The target was a peptidyl-prolyl cis-trans isomerase, possibly a single domain of it: MSDTQKSKPEIEAPQGPAPEALEIVDIVEGDGAEATEGATVDVHYLGVDYDSGEEFDSSWSRGQSIQFPLRGLIQGWQDGIPGMKVGGRRQLTIPPQLAYGPAGTGHPLGGKTLIFVIDLLDVK

The starting binder was a 116-residue nanobody: QLQLVESGGGLVQAGGSLRLSCTASGSTLLMGWFRQGPGKEREFVAVILWKTGKTYYVDSVKGRFTISRDNAKNTLYLQMNSLKSEDTAVYYCAARIGPRRNRKYWGKGTRVTVSS

Predicted starting complex, target first:
């Protein structure tokens, strides 16, 4: 399946209270290589604020995927991406302790639950 | 490699104003300002979430400093008003890209001196 058949996902505003732990939902099961702990992944991604639905980051707007070594990413990505296969799309709902930490630290995403939708394009 | 270039520092009397600028070589999640006064640790001043424009400030500068951005120029600003001697520091532009937990990119800094 080629990348030209996929488009930027739409994320509907969730209902109810934010989850207290990482939630993982596979939207599309991939059929390629499996990402393992510590891998470098090539992804497209979209991030929105759980409470407001406001998009705060996206690789789609740049038109180019990004390669990330998992080891340096927020904990929710390190915990939630292993097991994805290339060609897959996974939604992660990440509580603040697994994202950017508590409110009041001066980090604008501190205290926020974040929703990421991640397309795994390659594993290195 | 993201590059950050600051400008606008200088000498100013207490009560005066300066505007700092920082130009980024690429897209960022967050951009902000940190400062390091003589003999002190580097401390947070202000940050802007690039896509949304939301801002956050350390309490000691609220009402006096305004962080802003120009998307077209990839440029971050810090308008500093009502400057005090304790604002004397080297001011560093900083940025984060994507979901990276710990890595910040730093400029070389621009010196601000507030004379009494």
């Amino acid at each position: 399946m080629s990348d030209t058949q996929k488009s930027k996902p739409e994320i509907e505003a969730p209902q109810g209270p934010a989850p207290e732990a990482l939630e993982i939902v596979d939207i599309v099961e991939g059929d390629g290589a499996e990402a393992t702990e510590g891998a470098t992944v090539d992804v497209h991604y979209l991030g929105v604020d759980y409470d407001s639905g406001e998009e705060f980051d996206s690789s789609w707007s740049r038109g180019q995927s990004i390669q990330f070594p998992l080891r340096g990413l927020i904990q929710g990505w390190q915990d939630g991406i292993p097991g994805m296969k290339v060609g897959g799309r996974r939604q992660l709902t990440i509580p603040p302790q697994l994202a950017y930490g508590p409110a009041g630290t001066g980090h604008p995403l501190g205290g926020k639950t974040l929703i990421f939708v991640i397309d795994l394009l390659d594993v290195k | 490699q993201l590059q950050l270039v600051e400008s606008g520092g200088g000498l100013v009397q207490a009560g005066g104003s300066l505007r700092l600028s920082c130009t980024a070589s690429g897209s960022t999640l967050l951009m902000g300002w940190f400062r390091q006064g003589p003999g002190k640790e580097r401390e947070f001043v202000a940050v802007i979430l690039w896509k949304t424009g939301k801002t956050y400030y350390v309490d000691s500068v609220k009402g006096r400093f305004t962080i802003s951005r120009d998307n077209a120029k990839n440029t971050l600003y810090l308008q500093m008003n009502s400057l005090k001697s304790e604002d004397t520091a080297v001011y560093y532009c900083a940025a984060r890209i994507g979901p990276r937990r710990n890595r910040k990119y730093w400029g070389k800094g621009t010196r601000v001196t507030v004379s009494s």

Residues were numbered sequentially along each chain, not by an antibody scheme. The target site comprised a hydrophobic cluster (Tyr45, Phe68, Leu73, Ile74, Trp77), an acidic stretch around Phe56 (Glu54, Glu55, Asp57), helical Arg62, and loop residues including Gly72, Tyr100, His107, Pro108 and Leu109. All structures and effects on binding were computed, not measured in a laboratory. Each variant was made from and compared with the working design, the best up to that point.

When binder proline 99 was mutated to phenylalanine, predicted affinity fell. The proline had rested against target Tyr45, Phe68, Ile74 and Trp77, with a backbone hydrogen bond to Ile74, whereas the variant could not be placed reliably. The larger ring probably fitted this cluster poorly.

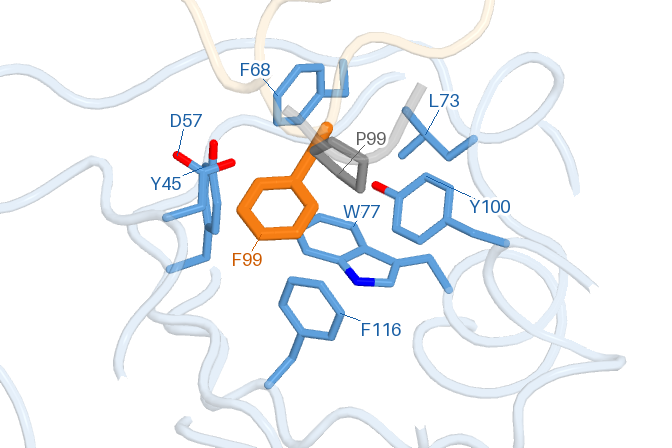
Proline 99 (gray) to phenylalanine (orange), overlaid on the earlier pose, with target Tyr45, Phe68 and Trp77 in blue. Throughout, dashed lines are the polar contacts of just the one model drawn; a bond that most other predictions lack is treated as absent in the text.

With lysine 51 changed to aspartate, modelled binding appeared diminished. The lysine had lain along target Glu55, Phe56 and Asp57 and formed a salt bridge with Glu55. No dependable complex emerged, plausibly because the acidic stretch repelled the new carboxylate.

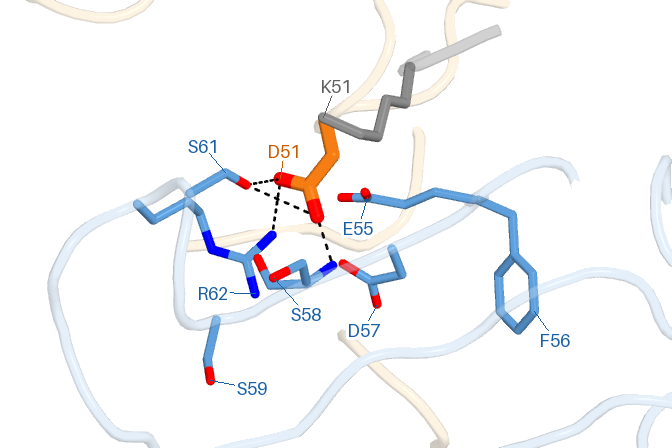
Lysine 51 to aspartate, with target Glu55, Phe56 and Asp57.

The glycine 98 to tyrosine variant was predicted to be an impaired binder. The glycine backbone had hydrogen-bonded to target Tyr100, but the variant's position was uncertain. This part of the binder loop may require glycine's small size or backbone freedom.

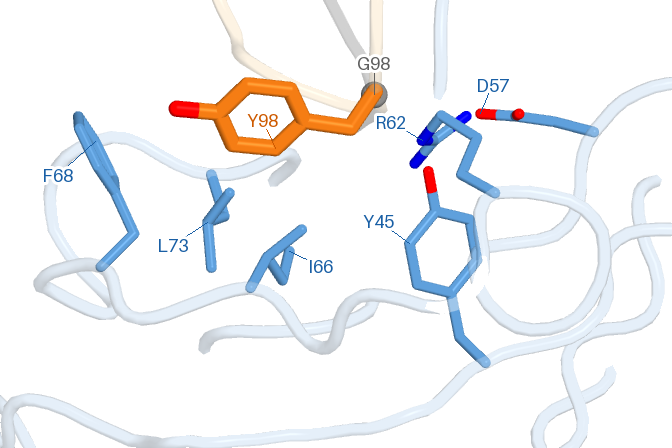
Glycine 98 to tyrosine, with target Tyr45, Ile66 and Phe68.

Mutating leucine 49 to tyrosine lowered the expected affinity. The leucine had contacted target Phe56, Pro108 and Leu109, and the variant lacked a well-defined binding mode. A rigid, hydroxyl-bearing ring may have been too bulky for this nonpolar patch.

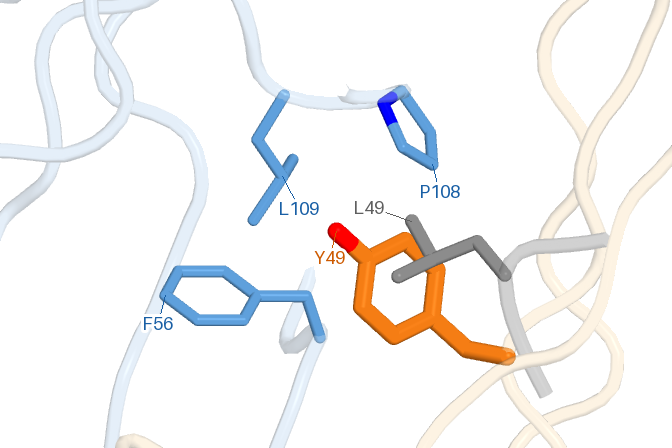
Leucine 49 to tyrosine, with target Phe56, Pro108 and Leu109.

In the presence of the arginine 96 to tyrosine mutation, computed binding appeared weaker. The arginine had only grazed target His107, so its contacts did not explain why the variant had no convincing placement.

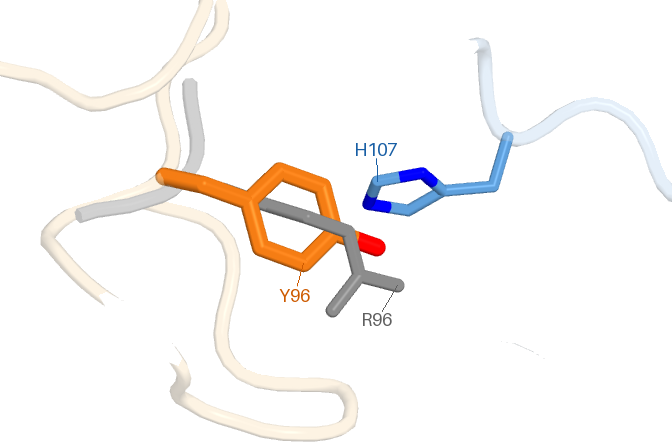
Arginine 96 to tyrosine, with target His107.

For leucine 30 to proline, the prediction was a poorer binder. The leucine had leaned on target Pro108, and the new complex was uncertain. Proline removes a backbone hydrogen-bond donor and restricts the chain, which may have distorted the binder loop.

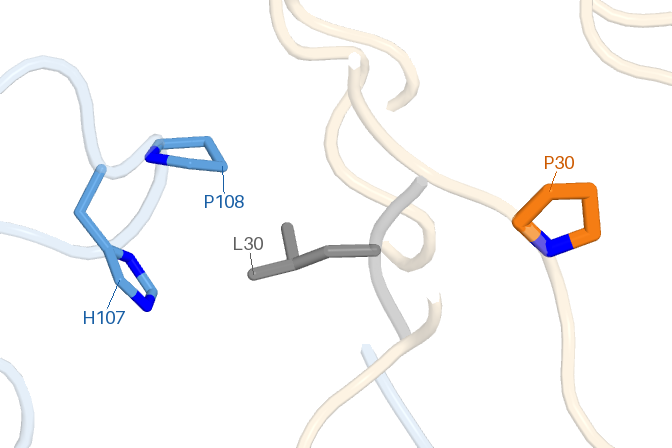
Leucine 30 to proline, overlaid on the earlier pose, with target His107 and Pro108.

When leucine 49 was changed to methionine, predicted affinity rose. Methionine kept the contacts with target Pro108 and Leu109 but gave up Phe56, while binder Arg96 settled against target His107. A flexible, unbranched side chain may have let the binder sit better on this target loop. The mutation entered the working design.

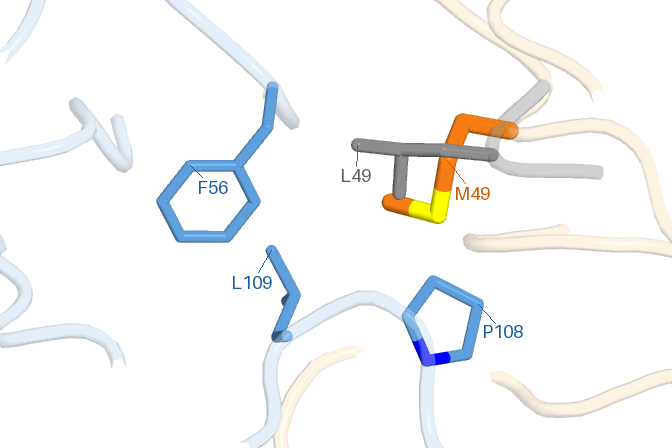
Leucine 49 to methionine, with target Phe56, Pro108 and Leu109.

With proline 99 mutated to glycine, modelled binding appeared greatly diminished. Proline's contacts with target Phe68, Ile74 and Trp77 gave way to an unresolved binding mode. Glycine probably both left the cluster unfilled and loosened the binder loop.

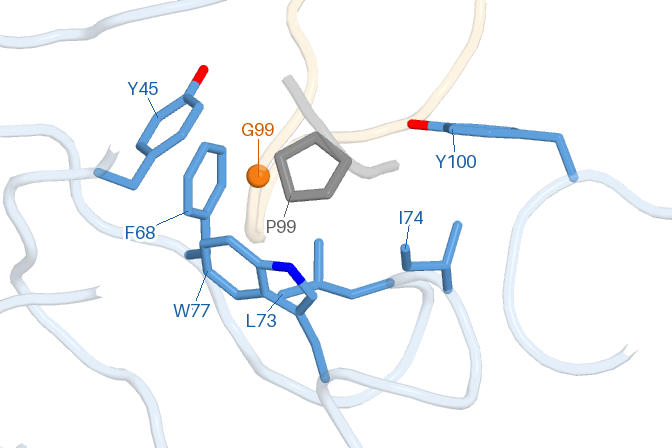
Proline 99 to glycine, overlaid on the earlier pose, with target Phe68, Ile74 and Trp77.

The leucine 29 to lysine variant was predicted to be severely impaired. The leucine had nestled against target Phe56, Asp57 and Leu109, and the variant could not be positioned with confidence. Burying a charge there likely cost more than the nearby aspartate could repay.

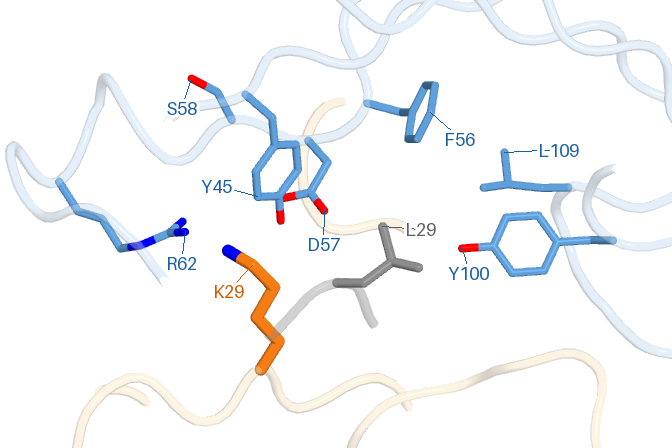
Leucine 29 to lysine, overlaid on the earlier pose, with target Phe56, Asp57 and Leu109.

Changing threonine 52 to asparagine reduced the computed affinity. Threonine had sat against target Glu54 and Phe56, whereas asparagine only brushed these and Glu55. Binder Arg100 gained contact with target Phe68, but this apparently did not offset the loss of threonine's partly nonpolar packing.

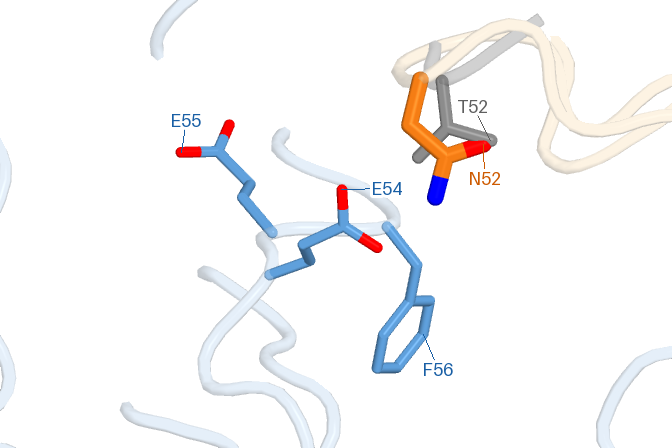
Threonine 52 to asparagine, with target Glu54, Glu55 and Phe56.

With isoleucine 97 mutated to tyrosine, predicted binding appeared much weaker, and no reliable complex was obtained. The isoleucine had made no consistent target contact, so the interface offered no explanation, although a role in shaping the binder loop was possible.

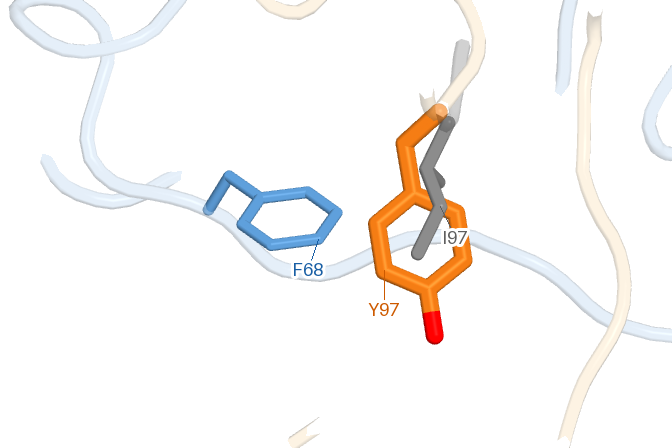
Isoleucine 97 to tyrosine, with target Phe68.

For lysine 51 to leucine, the prediction was an improved binder. Leucine retained the packing against target Glu55, Phe56 and Asp57, while the salt bridge to Glu55 and a like-charge approach to target Lys8 both disappeared. Together with the aspartate result, this suggested that lysine's hydrocarbon stem had been more useful than its charge. Leu51 joined Met49 in the working design.

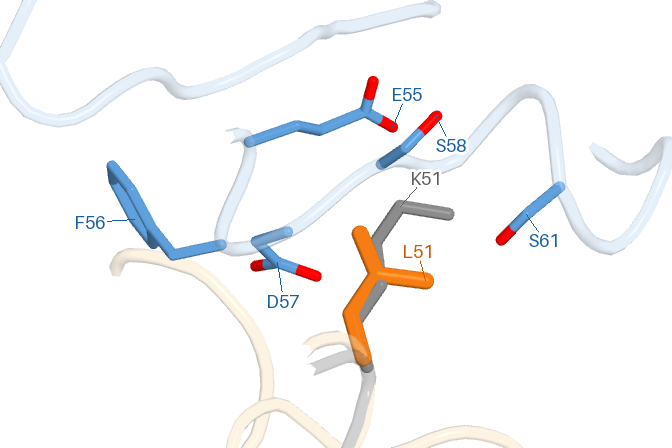
Lysine 51 to leucine, with target Glu55, Phe56 and Asp57.

When proline 99 was changed to methionine, expected affinity fell sharply. Proline had engaged target Tyr45, Phe68, Leu73, Ile74 and Trp77, while the variant had no trustworthy placement. As with phenylalanine, hydrophobicity alone seemed unable to replace the compact, backbone-constraining ring.

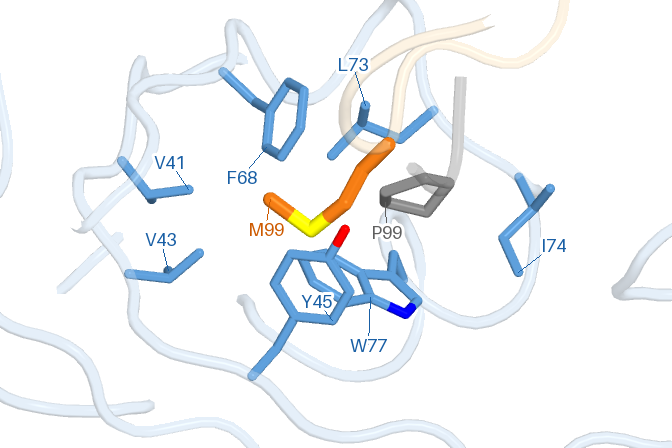
Proline 99 to methionine, overlaid on the earlier pose, with target Tyr45, Phe68 and Trp77.

In the presence of the leucine 29 to tyrosine mutation, modelled binding appeared reduced. Tyrosine stayed against target Asp57 and hydrogen-bonded to target Tyr100 and His107, but lost Phe56 and Leu109. Binder Gly98 also lost its hydrogen bond to target Tyr100. The new polar contacts seemed a poor exchange for those displaced.

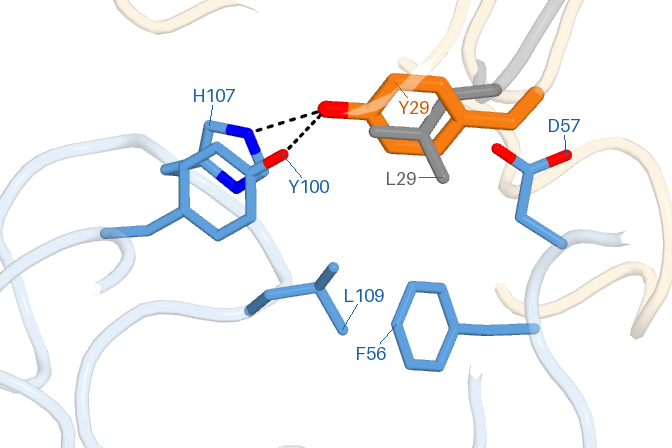
Leucine 29 to tyrosine, with target Phe56, Asp57, Tyr100 and His107.

The arginine 96 to glutamate variant was predicted to be a greatly improved binder. Arginine had simply rested against target His107, whereas glutamate formed a hydrogen bond with it. A carboxylate is a good acceptor for a histidine ring NH, which probably contributed to the gain. Glu96 was carried into the working design.

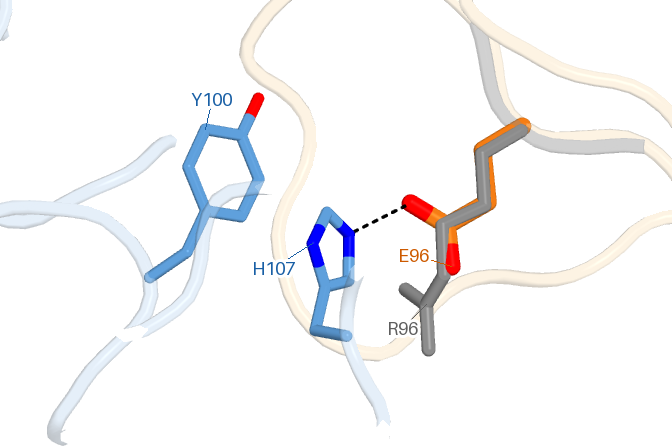
Arginine 96 to glutamate, with target Tyr100 and His107.

When serine 27 was mutated to glutamate, computed affinity held about level. Both residues touched target Arg62, and no salt bridge formed despite the opposite charges. The working design kept serine.

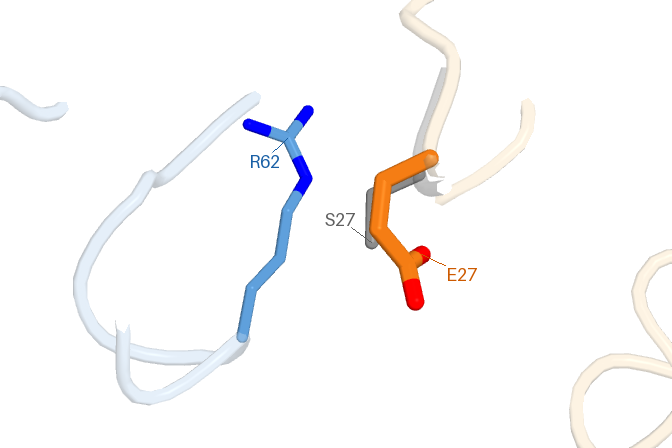
Serine 27 to glutamate, with target Arg62.

With binder arginine 100 changed to leucine, predicted binding appeared essentially unaffected. Leucine kept the contact with target Phe68 and added Gly72 and Leu73. Binder Ile97 also reached Phe68, and binder Asn74 hydrogen-bonded to target Arg62. The added contacts brought no evident benefit, and arginine was retained.

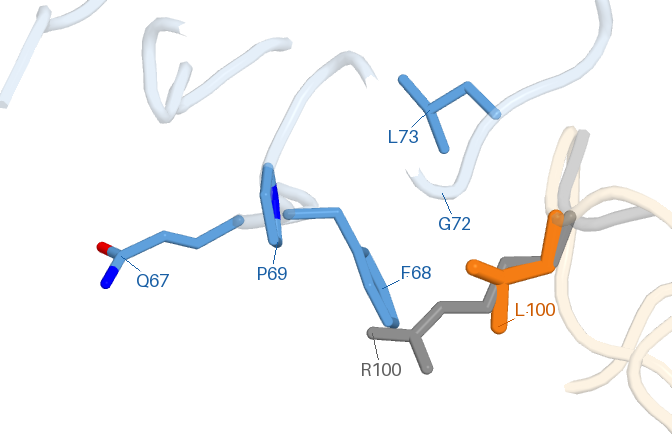
Arginine 100 to leucine, with target Phe68, Gly72 and Leu73.

The best design overall combined leucine 49 to methionine, lysine 51 to leucine and arginine 96 to glutamate. It had a confidently modelled interface and was predicted to bind far better than the starting nanobody.

Its sequence was: QLQLVESGGGLVQAGGSLRLSCTASGSTLLMGWFRQGPGKEREFVAVIMWLTGKTYYVDSVKGRFTISRDNAKNTLYLQMNSLKSEDTAVYYCAAEIGPRRNRKYWGKGTRVTVSS

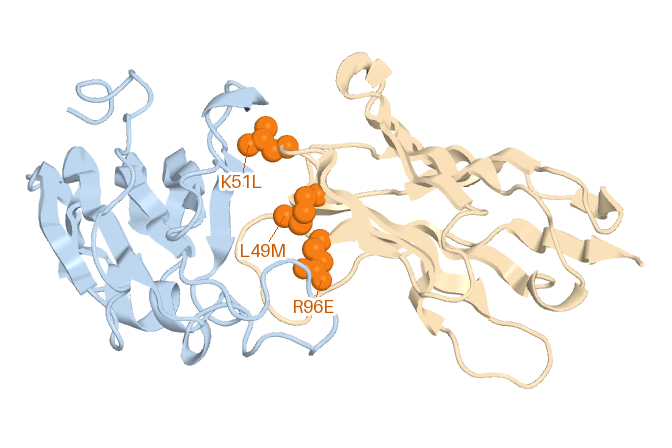
The final complex, with the target pale blue, the binder pale orange and the mutated side chains as orange spheres.

Overall, the predictions favored a binder with proline at 99 in the target's hydrophobic cluster and glycine at 98, in a loop whose backbone hydrogen-bonded to target Gly72, Ile74 and Tyr100. They also favored nonaromatic hydrophobic side chains around target Phe56, Pro108 and Leu109, namely leucine at binder positions 29, 30 and 51 and methionine at 49, with threonine at 52. Glutamate was preferred at 96 as a hydrogen-bond partner for target His107. Binder Lys54 paired with target Glu54 but was never varied, while positions 27 and 100 each tolerated the mutation tried.

The predictions argued against replacing binder Pro99, and against tyrosine at 29, 49, 96, 97 or 98, lysine at 29, proline at 30, asparagine at 52, and a negative charge at 51 facing the target's acidic stretch.